Researcher: The target is a chitinase from an unclassified Paenibacillus, possibly just one domain, and the binder is a 68-residue minibinder.

Target: MLSWNFNYGLFSSIIYGDKSVLLDNPEIVAADGKIGYMTAILFWMTPQVPKPSAHDVMVGRWKPNAQERSLGLDSPGFGITIMVLNGLEANLGETEGSPVQRRAGHYRDITKRMGIDITGEKVDTLNMKPFES

Starting binder: LEEKILSKLREVFKEVLKEVTDLDDDEIESLLDFTMDIIRSTVFPNKGVSDKNKQKAAIAIFVTPFLP

Predicted structure:
């Protein structure tokens, strides 16, 4: 999930003002639900070079290059953010039991409650291959 | 206008948290306070981004870390 020591030190500095807290006690991320939530959001905001941040994908600040397009990473949207966060969830549809189904289902549900039309947005990872470094 | 959008987002997020988690009211409010502060500071200041895309980005933030 994280590019380990760099991200843990950065997130620890932001959350605690002390990079050593999460570097010395990384288990806090899994054990404390609020800290886990905060680190997930910080990861969402943080570019993981050569990948964009998931935030930049959603706000339209990222355009795929030729290599990314050849990997099927050619339609900015919620599906690309899944690939940014976890390439192991590549090439997965909204099928029963899929982790993509749960994430995309909540995204579809909430956008619907807000009255936002997401017709044509790619929200799964079908035909996507992981970002290459 | 952005405050109206942010208020509705919080309301919808709260309804979803009540439906899909075992969190109590205090835990939900604490989580929403943190989440909405992040959304307000990182999503809505972006110039040149439509209200639609701002809302989608806020929703994606909420969904990805917390919903199973």
């Amino acid at each position: 999930m994280l590019s380990w020591n760099f991200n843990y030190g950065l997130f620890s500095s932001i959350i605690y003002g002390d990079k050593s807290v999460l570097l010395d006690n990384p288990e806090i991320v899994a054990a404390d639900g609020k800290i886990g939530y905060m680190t997930a959001i910080l990861f969402w905001m943080t570019p993981q070079v050569p990948k964009p941040s998931a935030h930049d994908v959603m706000v339209g600040r990222w355009k795929p290059n030729a290599q990314e397009r050849s990997l099927g990473l050619d339609s900015p949207g919620f599906g690309i953010t899944i690939m940014v966060l976890n390439g192991l969830e590549a090439n997965l549809g909204e099928t029963e039991g899929s982790p993509v189904q749960r994430r995309a289902g909540h995204y579809r549900d909430i956008t619907k409650r807000m009255g936002i039309d997401i017709t044509g947005e790619k929200v799964d990872t079908l035909n996507m291959k992981p970002f290459e470094s | 206008l952005e405050e109206k959008i942010l208020s509705k987002l919080r309301e919808v997020f709260k309804e979803v948290l009540k439906e899909v988690t075992d969190l109590d009211d205090d835990e939900i409010e604490s989580l929403l306070d943190f989440t909405m502060d992040i959304i307000r500071s990182t999503v809505f200041p972006n110039k040149g981004v439509s209200d639609k895309n701002k809302q989608k980005a806020a929703i994606a933030i909420f969904v990805t870390p917390f919903l199973p």

What is the site like?

Modeller: It is largely helical and hydrophobic, including target Tyr37, Ile41, Trp44, Met58, Ile110 and Met114, with several arginines nearby. All three binder helices touch it. Every structure and outcome here is computed, with no experimental confirmation.

Researcher: If you tried p.Leu9Tyr in the binder's first helix, what would you anticipate for binding?

Modeller: A predicted decline. Both side chains rest on target Met114, but contacts shift elsewhere, and binder Ile61 leaves target Trp44. The bulkier ring may disturb how the helices sit.

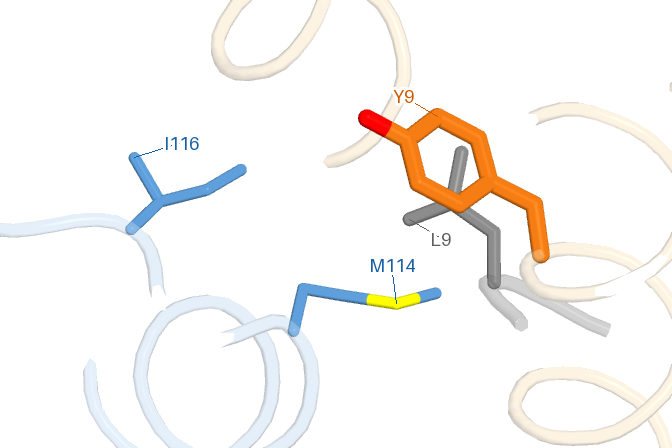
Binder p.Leu9Tyr near target Met114 and Ile116, with the old side chain gray, the new one orange and target residues blue. Dashes in these pictures mark polar contacts in a single prediction; the description keeps to bonds found in a majority of the models.

Researcher: Is p.Ala60Asn, in the third helix, worse at binding than the current lead?

Modeller: Yes, it is predicted to be worse. Alanine nestles against target Trp44, Met58 and Phe78. Asparagine adds hydrogen bonds to target Trp44 and Thr81, but these probably cannot compensate for crowding a larger, polar group into that pocket.

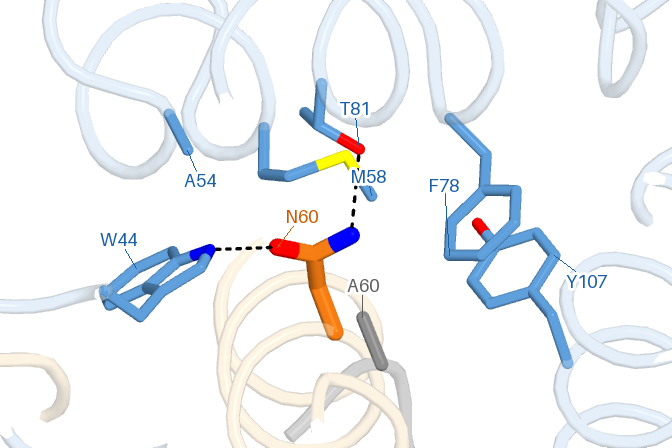
Binder p.Ala60Asn among target Trp44, Met58, Phe78 and Thr81.

Researcher: Should I expect p.Glu15Val to boost binding?

Modeller: No, expect no change. This first-helix position gives up its salt bridge to target Arg113, which valine only grazes. Binder Glu19 also pairs with that arginine, perhaps cushioning the loss.

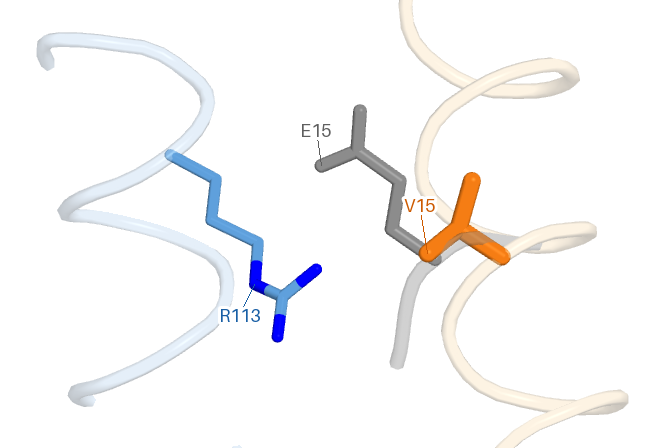
Binder p.Glu15Val beside target Arg113.

Researcher: What would you anticipate from p.Pro65Phe, near the end of the third helix?

Modeller: A predicted improvement, making this candidate the current lead. Proline touches target Tyr37 and Ala40, whereas phenylalanine lies against Ala40, Ile41 and Trp44. It plausibly covers that hydrophobic patch better, and it restores the backbone NH that proline lacks.

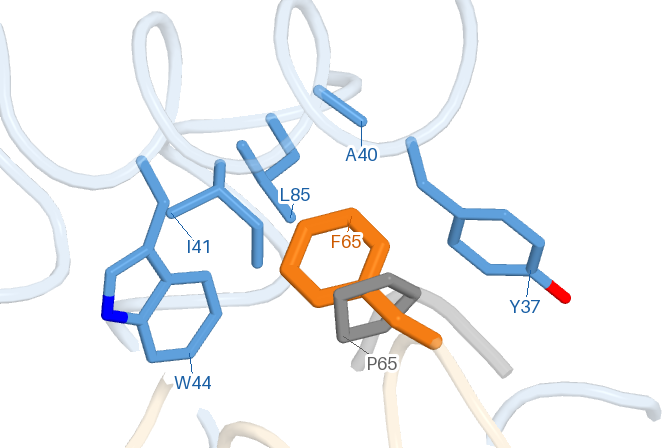
Binder p.Pro65Phe near target Tyr37, Ala40, Ile41 and Trp44.

Researcher: Is p.Val16Thr + p.Ala60Ile worse than the current lead?

Modeller: Yes, far worse in the prediction. In the first helix, valine's packing on target Ile110 and Arg113 dwindles to a glancing touch of Ile110. Ile60 reaches target Tyr107, but binder Val63 and Thr64 lose aromatic partners. I suspect an overfilled pocket, though the replacements aren't separated.

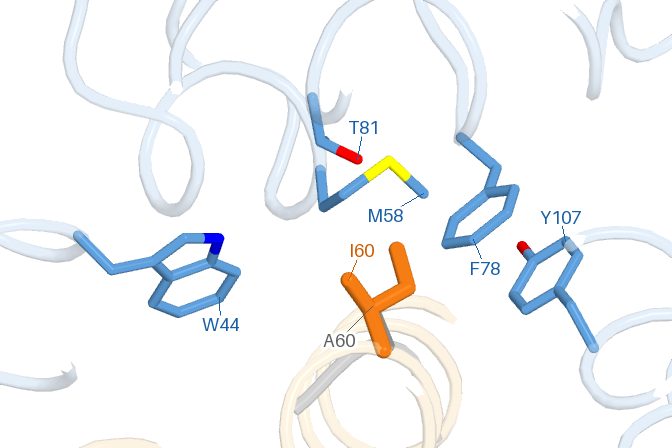
Binder p.Ala60Ile among target Trp44, Met58, Phe78 and Tyr107.

Researcher: Should I expect a boost from p.Glu19Asp + p.Phe65Gln?

Modeller: No, expect much the same binding. Asp19 keeps the bridge to target Arg113 and sheds the close approach to like-charged Asp109. Gln65 retains only target Ile41, while binder Thr64 gains target Phe78 and Leu85. Gains and losses may cancel, and the lead keeps Phe65.

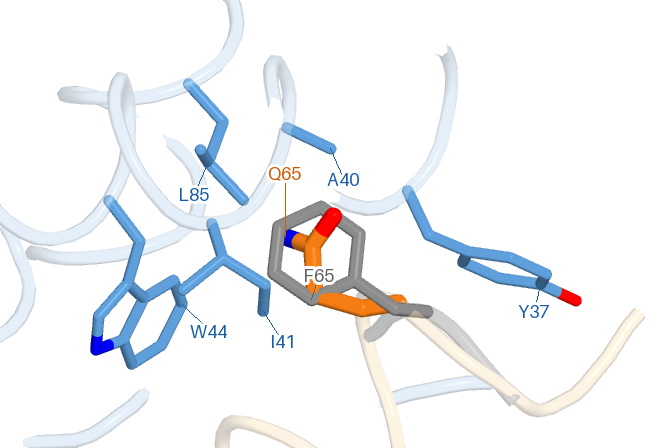
Binder p.Phe65Gln near target Ala40, Ile41 and Trp44.

Researcher: If you tried p.Ser30Glu in the second helix, what would happen?

Modeller: Essentially no predicted change. Neither side chain holds a lasting contact with the target, so the added charge has no obvious partner.

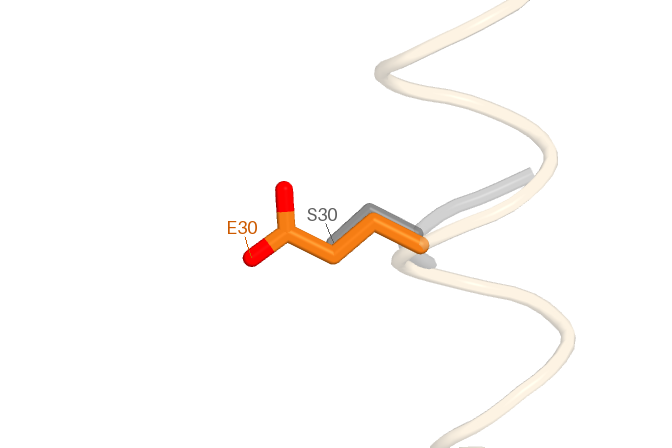
Binder p.Ser30Glu, with no target residue close enough to draw.

Researcher: Does p.Lys52Glu bind worse than the current lead?

Modeller: No, they're predicted to be comparable. This third-helix position loses its hydrogen bond to the backbone of target Asp117 but still leans on Ile116. That bond appears dispensable.

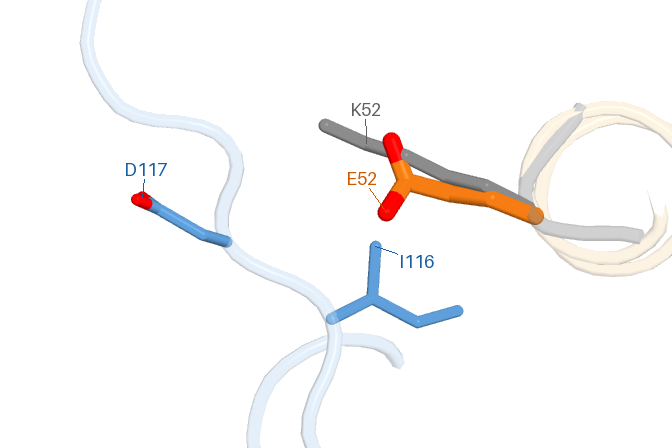
Binder p.Lys52Glu beside target Ile116 and Asp117.

Researcher: Is p.Ala60Thr + p.Phe65Met likely to help?

Modeller: No, expect a decline. Thr60 adds contact with target Thr81, Met65 keeps target Ala40 and Trp44 but loses Ile41, and binder Thr64 slips off Trp44. Crowding by branched threonine is plausible, but either replacement could be responsible.

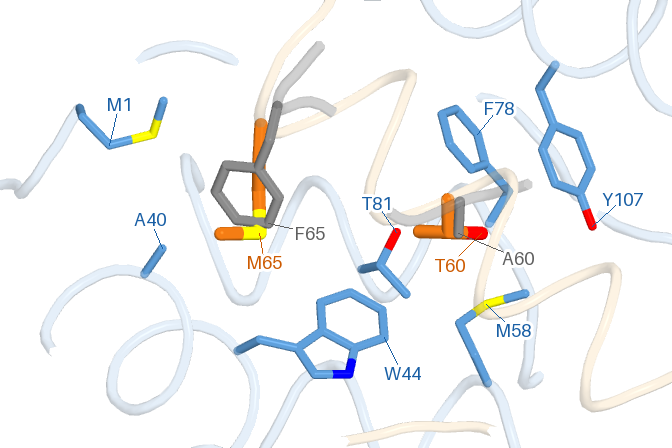
Binder p.Ala60Thr + p.Phe65Met near target Ala40, Trp44, Met58, Phe78 and Thr81.

Researcher: What would you anticipate from p.Glu19Leu + p.Gln55Val?

Modeller: Essentially unchanged binding in the model. Leu19 forfeits the bridge to target Arg113 but removes the likely repulsion from Asp109. In the third helix, Val55 keeps glutamine's contact with target Ile116 and adds Met114. The extra hydrophobic contact brings no evident net gain.

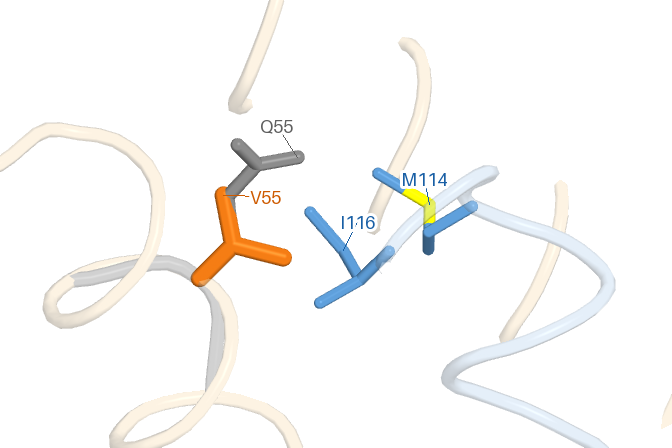
Binder p.Gln55Val beside target Met114 and Ile116.

Researcher: Is p.Leu1Asp + p.Thr42Val worse than the current lead?

Modeller: No, it's predicted to be better, and it becomes the lead, with Phe65 retained. Position 1 has no stable target contact either way. In the second helix, Val42 sits on target Met45 just as threonine does, so the contacts don't explain the gain. A methyl may suit methionine better than a hydroxyl, and aspartate may stabilize the start of the first helix, but neither is tested alone.

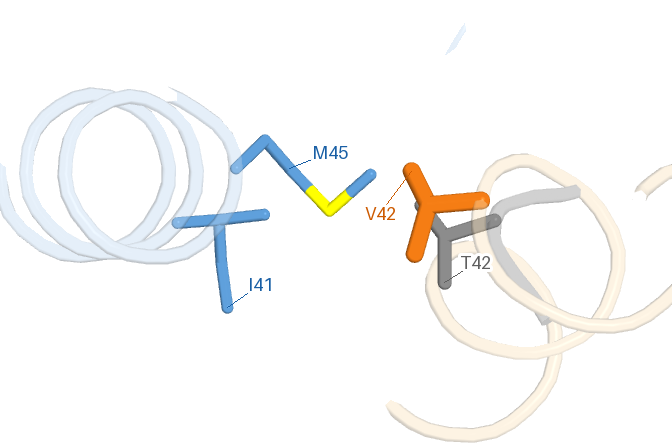
Binder p.Thr42Val near target Ile41 and Met45.

Researcher: Should I expect p.Ser41Leu, next door, to boost binding?

Modeller: No, expect no change. Neither residue engages the target consistently, so the larger hydrophobic side chain seems to find little to grip.

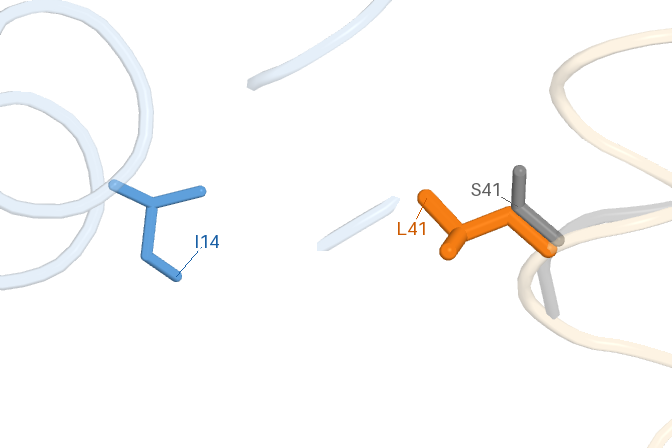
Binder p.Ser41Leu with target Ile14.

Researcher: If you tried p.Val16Ser, what would you anticipate?

Modeller: Essentially no predicted change. Serine gives up most of valine's packing on target Ile110 and Arg113, while binder Val12 picks up Ile110. This tolerance points to Ile60 as the likelier cause of the large drop with p.Val16Thr + p.Ala60Ile.

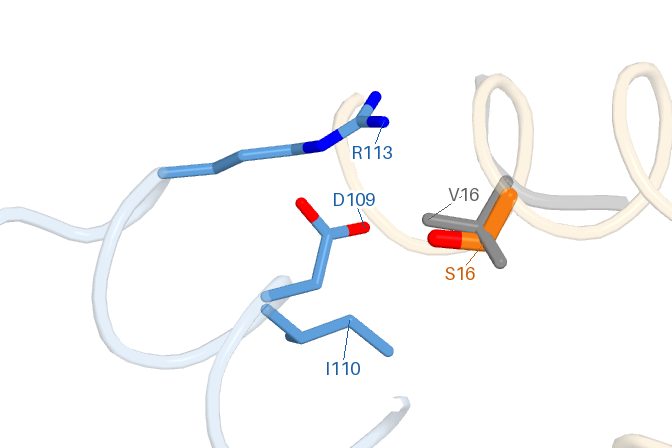
Binder p.Val16Ser near target Asp109, Ile110 and Arg113.

Researcher: Is p.Val42Thr + p.Phe65Pro worse than the current lead?

Modeller: Yes, the prediction is worse. Both restore starting residues. Thr42 stays on target Met45 and gains a backbone hydrogen bond to His55, but Pro65 loses the ring's contacts with target Tyr37 and Trp44. That agrees with the earlier preference for phenylalanine over proline, without isolating position 42.

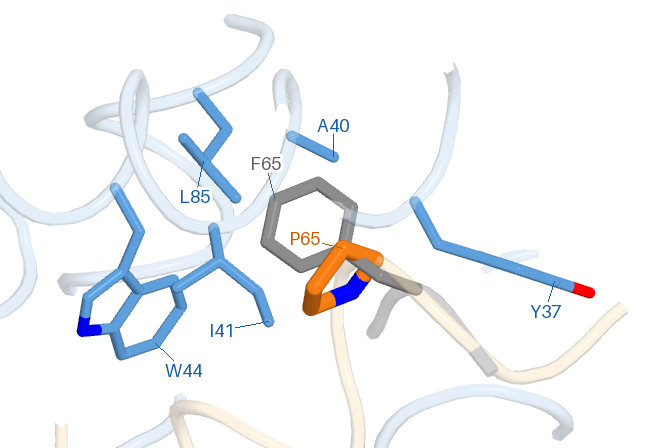
Binder p.Phe65Pro near target Tyr37, Ala40, Ile41 and Trp44.

Researcher: Should I expect p.Ala60Ser to boost binding?

Modeller: No, expect comparable binding. Serine keeps alanine's contacts with target Trp44, Met58 and Phe78. Since a small polar residue is tolerated, size seems to matter more here than polarity.

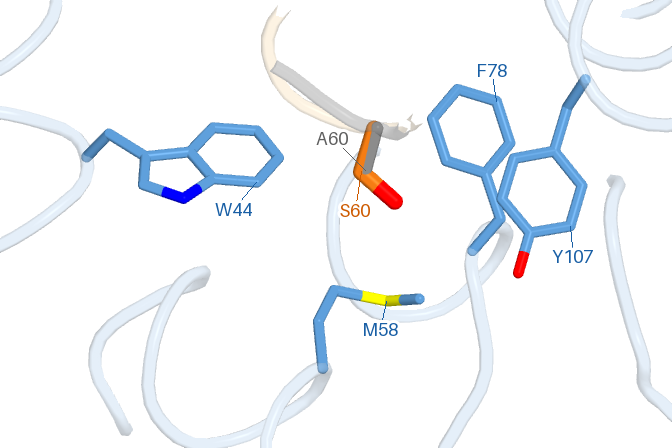
Binder p.Ala60Ser among target Trp44, Met58, Phe78 and Tyr107.

Researcher: What would you anticipate from p.Glu19Asn?

Modeller: Essentially no predicted change. Asparagine removes both the attraction to target Arg113 and the like-charge encounter with Asp109, which may offset each other.

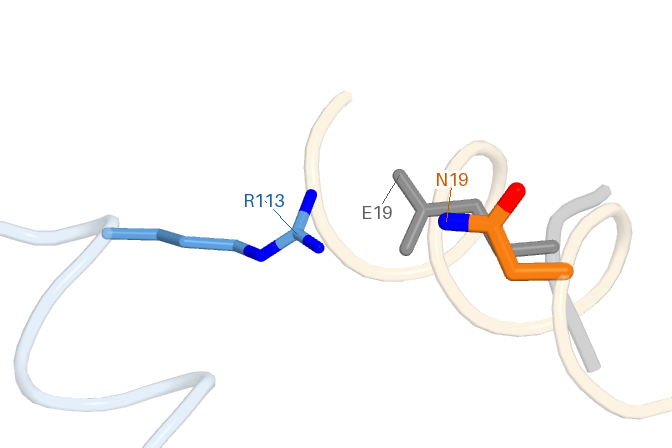
Binder p.Glu19Asn beside target Arg113.

Researcher: Which design is best overall?

Modeller: The one carrying p.Leu1Asp + p.Thr42Val + p.Pro65Phe. It is predicted to bind far better than the start, with a confidently modelled interface.

Final binder: DEEKILSKLREVFKEVLKEVTDLDDDEIESLLDFTMDIIRSVVFPNKGVSDKNKQKAAIAIFVTFFLP

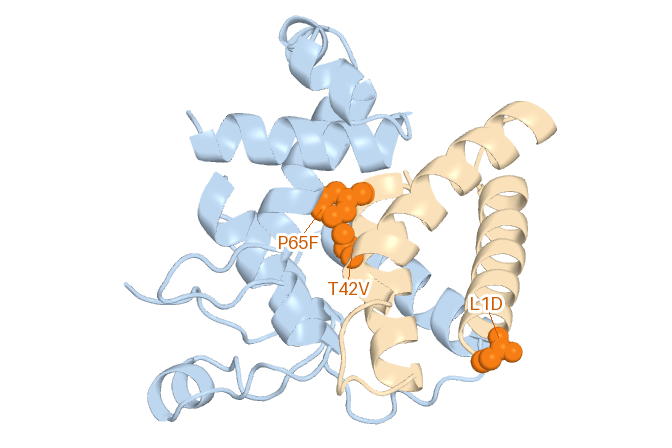
The final complex, with the target pale blue, the binder pale orange and side chains that differ from the start as orange spheres.

Researcher: So what does this target want from a binder?

Modeller: The predictions favor a closely fitting, mostly hydrophobic third helix. Binder Ile59 and Val63 lie against the target helix bearing Tyr107, though neither is varied here. Position 60 should stay small, alanine or serine, against target Trp44, Met58 and Phe78. At 65, phenylalanine is favored over proline for covering target Ala40, Ile41 and Trp44, although glutamine holds level when paired with Asp19. Keep Leu9 on target Met114, and keep Val42 on target Met45 together with Asp1.

Binder positions 15, 16, 19, 30, 41, 52 and 55 tolerate the replacements described, at least in some combinations, though no candidate removes both bridges to target Arg113. Avoid tyrosine at 9, proline at 65 and, above all, larger side chains at 60, where every such candidate is predicted to bind worse despite making new contacts.